Design review: a two-helix minibinder for an alpha/beta hydrolase from Streptomycetaceae

The target was an alpha/beta hydrolase from Streptomycetaceae. Everything reported here, structures and outcomes alike, was computed by a model and not measured in a laboratory.

Target sequence: MSSRRPRPFTLRPARRAAPAPAPDALTTIDLDEDGWLVSAATGRPVRPDRLARYLADRLNPPSWATDVIVYVHGWRTSPASAARGAQRLLTLMDRQRAARTALYPRLSGRYAPWTVVVRWPSSSKLTKGGYEEVRERAHAMSAAGTGYAPHVLGHLLGYLHAERGDPADRTLRNRNGQYLHLVGHSFGGRFLCEAVTWAADAAKGDTLGWSTATHPSRPFTVDSLTVFQMAAPTAAFDSLFARLRPGPHGHTSPVGGPLVFTHSRHDRATGFWHLLGEGRSGIGHSGMRLSRAGDALAPNDVWTTRLLRADTPYPHQSLDHAFVNIDASWRYRSTRINPVGAHSDFYHPESAHLLLSLAEHSRPELP

The starting design was a minibinder of 68 residues, and its interface came from two helices.

Starting binder sequence: SEEEEDDRQFERLDRAFSRVERELQAALENGRLSPAERERAIEELERRFKRLARQWKAVGRQAERRAQ

Backbone model:
Amino acid sequence: MSSRRPRPFTLRPARRAAPAPAPDALTTIDLDEDGWLVSAATGRPVRPDRLARYLADRLNPPSWATDVIVYVHGWRTSPASAARGAQRLLTLMDRQRAARTALYPRLSGRYAPWTVVVRWPSSSKLTKGGYEEVRERAHAMSAAGTGYAPHVLGHLLGYLHAERGDPADRTLRNRNGQYLHLVGHSFGGRFLCEAVTWAADAAKGDTLGWSTATHPSRPFTVDSLTVFQMAAPTAAFDSLFARLRPGPHGHTSPVGGPLVFTHSRHDRATGFWHLLGEGRSGIGHSGMRLSRAGDALAPNDVWTTRLLRADTPYPHQSLDHAFVNIDASWRYRSTRINPVGAHSDFYHPESAHLLLSLAEHSRPELP
Amino acid sequence: SEEEEDDRQFERLDRAFSRVERELQAALENGRLSPAERERAIEELERRFKRLARQWKAVGRQAERRAQ
Repeated sequence: MSSRRPRPFTLRPARRAAPAPAPDALTTIDLDEDGWLVSAATGRPVRPDRLARYLADRLNPPSWATDVIVYVHGWRTSPASAARGAQRLLTLMDRQRAARTALYPRLSGRYAPWTVVVRWPSSSKLTKGGYEEVRERAHAMSAAGTGYAPHVLGHLLGYLHAERGDPADRTLRNRNGQYLHLVGHSFGGRFLCEAVTWAADAAKGDTLGWSTATHPSRPFTVDSLTVFQMAAPTAAFDSLFARLRPGPHGHTSPVGGPLVFTHSRHDRATGFWHLLGEGRSGIGHSGMRLSRAGDALAPNDVWTTRLLRADTPYPHQSLDHAFVNIDASWRYRSTRINPVGAHSDFYHPESAHLLLSLAEHSRPELP
Repeated sequence: SEEEEDDRQFERLDRAFSRVERELQAALENGRLSPAERERAIEELERRFKRLARQWKAVGRQAERRAQ
């Protein structure tokens, strides 16, 4: 009986002489109600003049990692549940890749993700007031000049991408050869889009200080961004996150791959509660929309599709779109005990397949 | 069967939730409503949503007891 060689968790597995130690595939960082970083060791806010050092000492991305995932959880998620959710998603990805290796040829032999889970105070009651409470907290954490979450996340992302290649290059890796992916859920995805938008703003003072000497206004590049059930208005990329659209208003997004958003008509949080609290549909319920400005957008800026089955490949040409709008209604549904619907029901092989397809797409074509 | 009946109940409730959401969107977009009329419509829709949520939880508890 032949045994499969264990997949190494190293950036350079060609030099392996002995089995790699079992990796710690997940670490956590914590934000307070103002979006500022809290030290795991002291429980106190990290001093502003120590932020970069804290991140370097705390995170130190392992050399075995081929991909770094920054995951930001959503509404009504305890700190323990956030870590368990990230682990569930990593486990689903490992199982999906093992079951369907032929779907991910650019990942064969070398895929070892390491995940940073960003935790934030997301608890509130499942009511209009509870939705409003968490929305106001998320806004307070992320508002420019008053909230710190985009600042902290920007420094985090700049640190993780310590040395950037050409931002126009579709195959981006840091100095250690690691790909960088953002994954958000609900309001966590909103934080990520705000952080990337803030860092993408070339206006004075928007650069977060992790840039190289050759690109001081571009603190990081990101290989993909995926948000499950995003808690933002459907037209947010016409206004709030307009800097992330391709087009005449500025033009290299710090995201080198597609921005991917799932939705489900069964998502009552981004459906009913979002509509009640913000006056318009949320992306997680109704999908993202870009205005049809005949002068501003090509029709191919957005690819709209259903969430594909776990055995059905995502075409690379389709993932070359700036935005991917995924209708997951057939898969993300309410549970028998949770009537708020599909808002958190993305722990499925099909979601893992989506994330693996994006990691695979970020690699150069095979010869 | 009892499982089929449970599924039909969840499907009915799911459609009712979607109806409430559509009616809420229509109330918010209806330019002919006065602010007071809109507020009353929204309050009624929130009450209906909360009723549906209670019914869903009740059906769910009943279905869990049958599975044990």

In the predicted complex, helix 1 of the binder ran along target residues Arg268, Phe272 and Leu275. Binder Asp14 and Glu21 each formed a salt bridge with target Arg268, and binder Asp7 formed one with target Arg336. Binder Val20, Leu24 and Leu28 supplied greasy contacts to Phe272, Leu275 and Leu276. On helix 2, binder Phe49 lay against target Arg268, Phe272 and Trp273, while binder Trp56 covered Ser334 and Pro339. Each variant below was compared with the parent sequence, meaning the best design up to that point.

1. The first variant carried L45Y, on helix 2. Binder Leu45 sat at the margin of the interface, with only a glancing contact to target Phe272. The replacement was computed to be unfavorable, and the parent sequence stayed as it was. The model gave no reliable placement for the variant, so there were no new contacts to compare. Tyrosine is bulkier and more polar than leucine, which may have suited this spot poorly, but the contacts do not settle it.

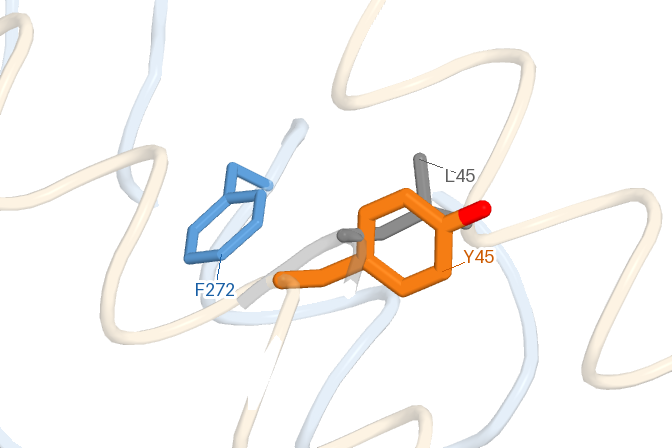
Binder replacement L45Y beside target Phe272, with the old side chain in gray, the new one in orange and the target in blue. Here and below, any dashes link polar atoms that lie close in one sampled model; the description keeps to bonds found in a majority of the models.

2. Next came L24F, on helix 1. Binder Leu24 was nestled among target Phe272, Leu275 and Leu276, a wholly greasy setting. This variant too was computed to be unfavorable and was not carried forward. Its pose was too uncertain to read contacts from. Both side chains are greasy, so the likelier problem was the size and flat, rigid shape of the phenylalanine ring.

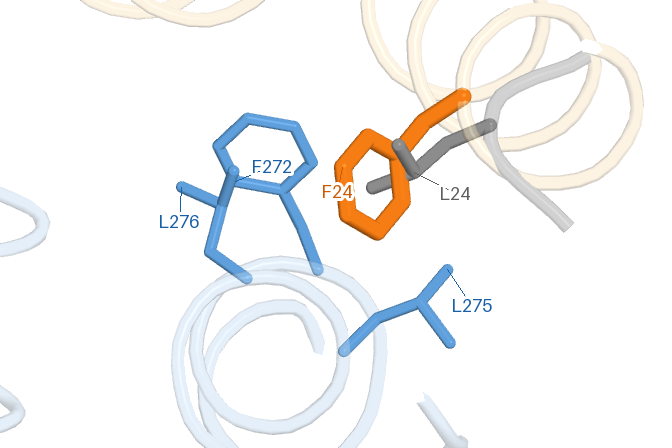
Binder replacement L24F near target Phe272, Leu275 and Leu276.

3. One helical turn further along, L28Q replaced a leucine that rested on target Leu275. The model computed this change to be unfavorable, and the parent sequence was retained. Again no dependable pose emerged. A plausible reason is polarity: glutamine offers a polar amide where leucine had met another greasy side chain.

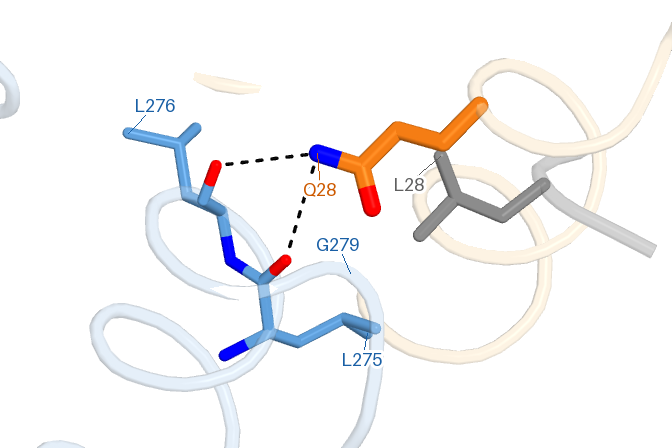
Binder replacement L28Q near target Leu275, Leu276 and Gly279.

4. F17M changed a helix 1 residue whose aromatic ring lay against target Arg268. The result was computed to be favorable, and the variant became the parent sequence. Met17 was predicted to touch the same residue, Arg268, so the contacts do not explain the gain. Methionine's more flexible chain may have settled more easily against the arginine.

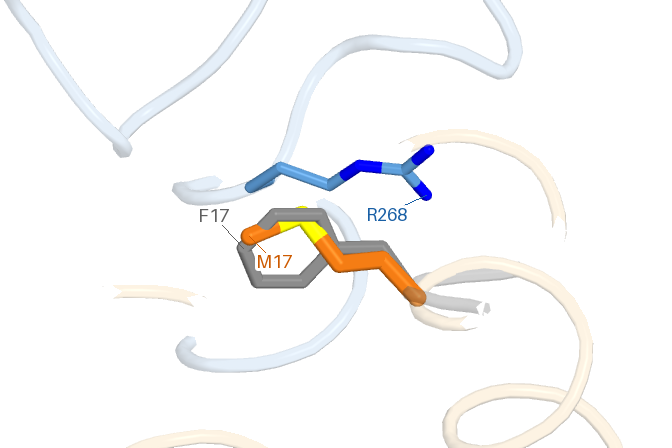
Binder replacement F17M at target Arg268, with the old binder laid onto the new pose.

5. Two helix 2 replacements were made together, E46K and K57R. Binder Glu46 had contacted target Leu276, and binder Lys57 had contacted target Pro339. The pair was computed to be favorable and was carried forward. Lys46 now reached Phe272 as well as Leu276, and Arg57 kept the contact with Pro339, while binder Phe49 lost its contact with Trp273. Lysine's longer greasy stretch may account for the added reach, but the two replacements were never separated, so neither can be credited alone.

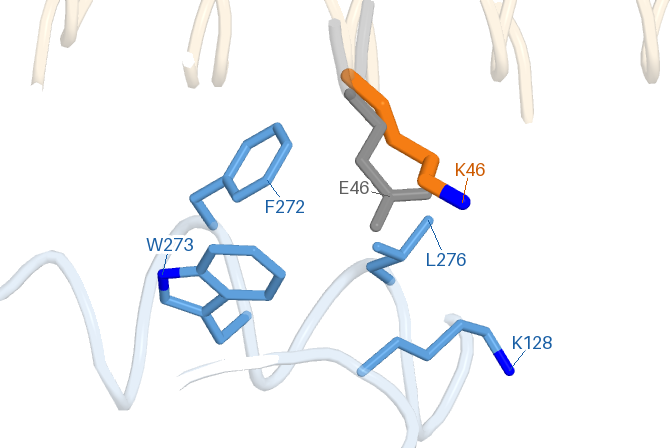
Binder replacement E46K near target Lys128, Phe272, Trp273 and Leu276.

6. This variant paired M17F, which restored the original phenylalanine, with A53Q on helix 2. In the parent sequence, binder Met17 touched target Arg268 and Pro339, and binder Ala53 only grazed Pro339. The combination was computed to be strongly unfavorable, and the parent sequence stood. No trustworthy pose was available. The loss cannot be divided between the two replacements, although phenylalanine at position 17 had ranked below methionine once before.

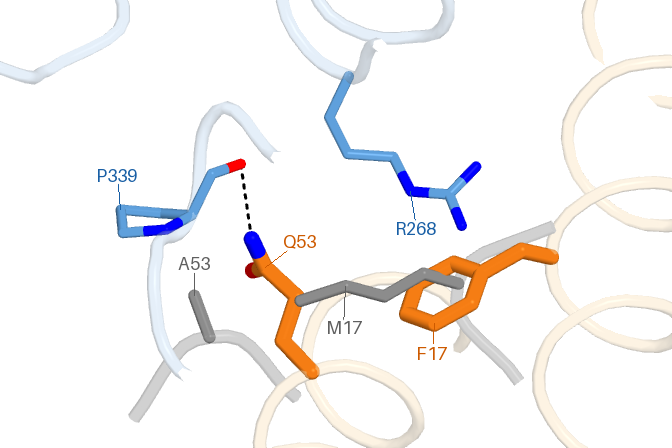
Binder replacements M17F and A53Q near target Arg268 and Pro339.

7. A53E placed an acidic residue at the same helix 2 position, where the small alanine made little contact with target Pro339. It was computed to be favorable and became the parent sequence. Glu53 formed a hydrogen bond with target Trp273 and lay against Pro339. Binder Lys50 also gained contact with Trp273, while Lys46 lost Phe272. The likely reason is reach, since glutamate is long and polar enough to make a hydrogen bond that alanine's side chain cannot. Glutamine shares those traits, but it was tried only alongside M17F, so its own effect remains unknown.

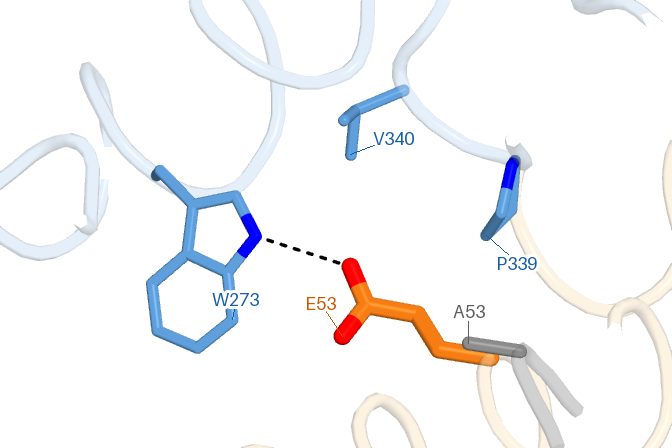
Binder replacement A53E near target Trp273, Pro339 and Val340.

8. E21N altered a busy helix 1 residue. Binder Glu21 contacted target Arg268 and Phe272, held a salt bridge with Arg268, and hydrogen-bonded to His285 and to the backbone of Phe272. The replacement was computed to be unfavorable, leaving the parent sequence in place. Asn21 kept its contact and backbone hydrogen bond at Phe272 but lost Arg268 and His285. Elsewhere, binder Glu53 lost Pro339, and Trp56 lost its hydrogen bond to the backbone of Arg336. Asparagine is shorter and uncharged, so it could not maintain the salt bridge.

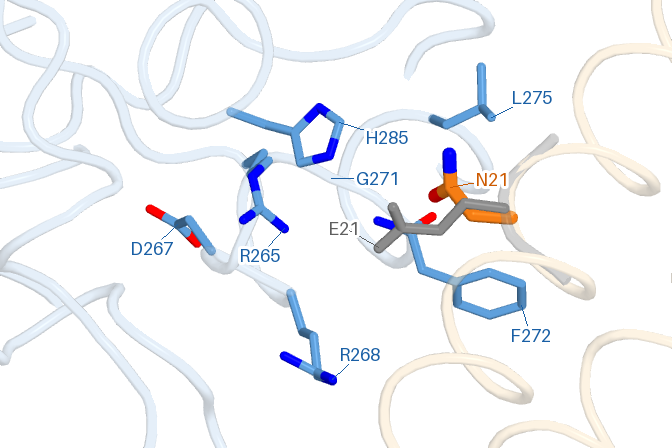
Binder replacement E21N near target Arg265, Asp267, Arg268, Gly271, Phe272, Leu275 and His285.

9. D6E and E21P were then introduced together on helix 1. Binder Asp6 had only a marginal contact with target Arg336, whereas Glu21 held the network just described. The model computed the pair to be strongly unfavorable, and it was set aside. The pose was not reliable enough to analyze. Proline cannot make the salt bridge and tends to disrupt helices, which probably contributed, though the two replacements were not tested apart.

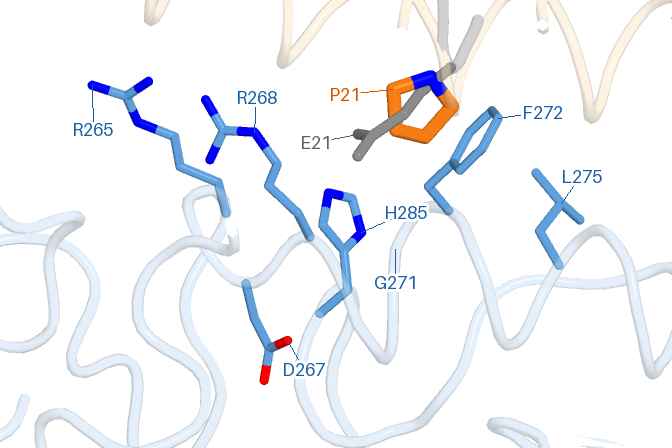
Binder replacement E21P near target Arg265, Asp267, Arg268, Gly271, Phe272, Leu275 and His285.

10. L24F was tested again, now on the updated parent sequence, where Leu24 still met target Phe272, Leu275 and Leu276. In this background it was computed to be strongly unfavorable, and leucine was kept. The pose was again uncertain. The same inference applies as before: the ring's size and shape seem ill-suited to this greasy contact.

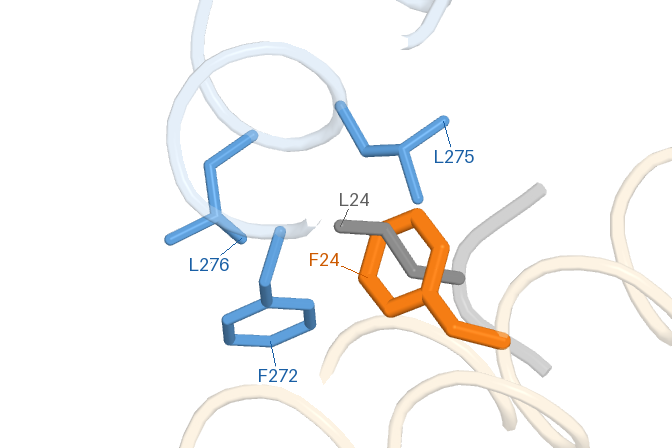
Binder replacement L24F near target Phe272, Leu275 and Leu276, in the updated parent sequence.

11. E64V lay near the end of helix 2, where binder Glu64 contacted target Ile337. The variant was computed to be neither favorable nor unfavorable, and the parent sequence was retained. Val64 made only a fleeting contact with Ile337. Valine is greasy but shorter than glutamate, so any benefit from better-matched polarity may have been offset by lost reach.

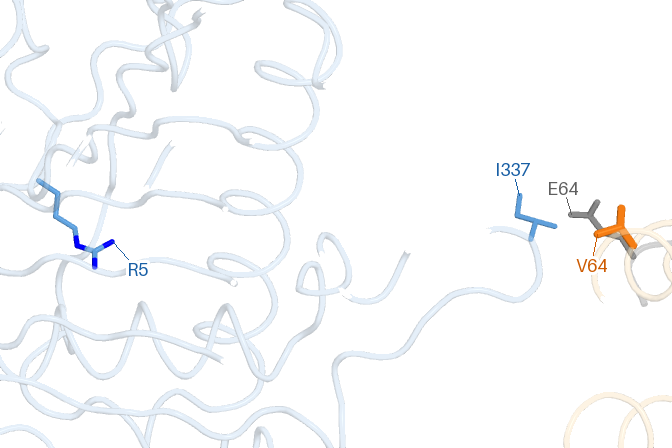
Binder replacement E64V near target Arg5 and Ile337.

12. E21D kept the negative charge at position 21 but shortened the side chain that served target Arg268, Phe272 and His285. It was computed to be strongly unfavorable, and Glu21 remained. No confident set of contacts could be drawn. Because charge was preserved, the shorter reach is the likeliest cause.

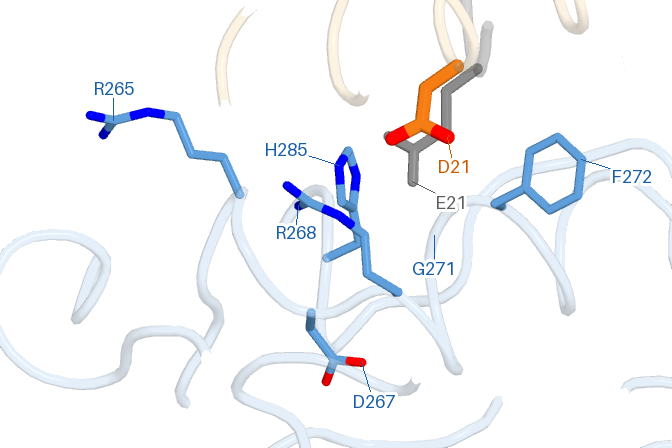
Binder replacement E21D near target Arg265, Asp267, Arg268, Gly271, Phe272 and His285.

13. I42M changed a helix 2 residue that only brushed target Leu276. The replacement was computed to be favorable and was carried forward. Met42 made a fuller contact with Leu276, plausibly because its longer, flexible, greasy side chain extended further than isoleucine's.

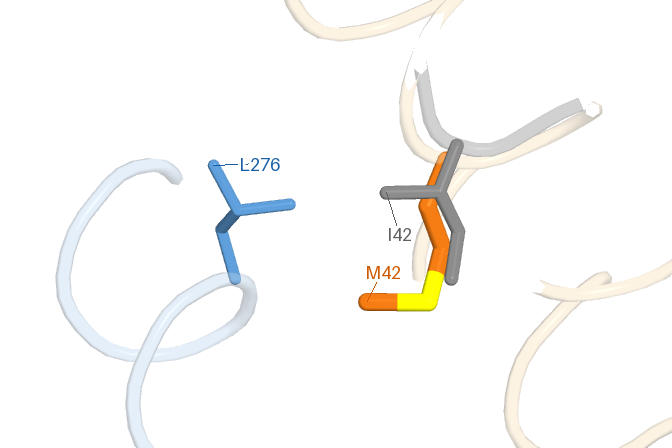
Binder replacement I42M at target Leu276.

14. S18D replaced a helix 1 serine that hydrogen-bonded to target Arg268. The variant was computed to be about level with the parent sequence, which was kept. Asp18 formed salt bridges with both Arg265 and Arg268, as expected for an acid beside two arginines. Why this brought no predicted gain is unclear from the contacts; Arg268 was already paired with binder Asp14 and Glu21.

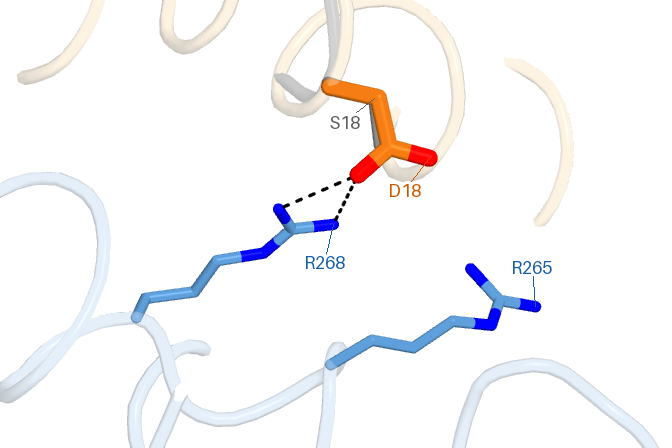
Binder replacement S18D near target Arg265 and Arg268, with the old binder laid onto the new pose.

The best design overall was therefore the variant from paragraph 13, carrying F17M, I42M, E46K, A53E and K57R. It was computed to be strongly favorable relative to the starting design, with a confident predicted interface.

Final binder sequence: SEEEEDDRQFERLDRAMSRVERELQAALENGRLSPAERERAMEELKRRFKRLERQWRAVGRQAERRAQ

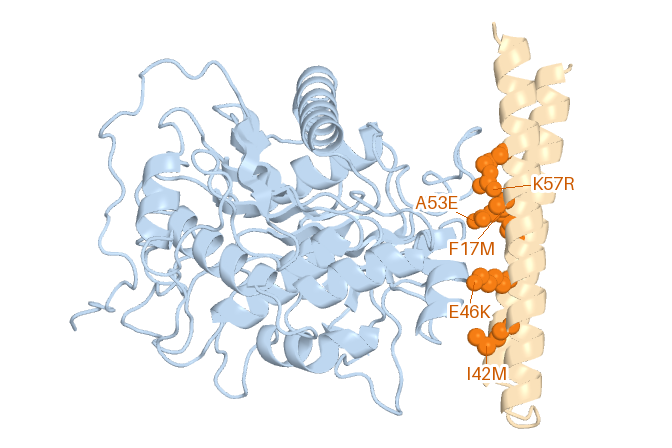
The whole final complex, with the target in pale blue, the binder in pale orange and the side chains that differ from the start as orange spheres.

Taken together, the predictions favored a binder that met target Arg268 with acid and the neighboring Phe272, Leu275 and Leu276 with flexible greasy side chains. Position 21 called for glutamate: aspartate and asparagine both ranked lower, and proline did so alongside D6E. Leucine was favored at 24 over phenylalanine, and at 28 over glutamine. Methionine suited 17 and 42, where it bordered Arg268 and Leu276 respectively. On helix 2, glutamate at 53 was favored for reaching Trp273 and Pro339, while lysine at 46 and arginine at 57 were supported only as a pair. Positions 18 and 64 tolerated the one change tried at each. The predictions advised against shortening Glu21, placing an aromatic ring at 24, putting a polar side chain at 28, or exchanging Leu45 for tyrosine.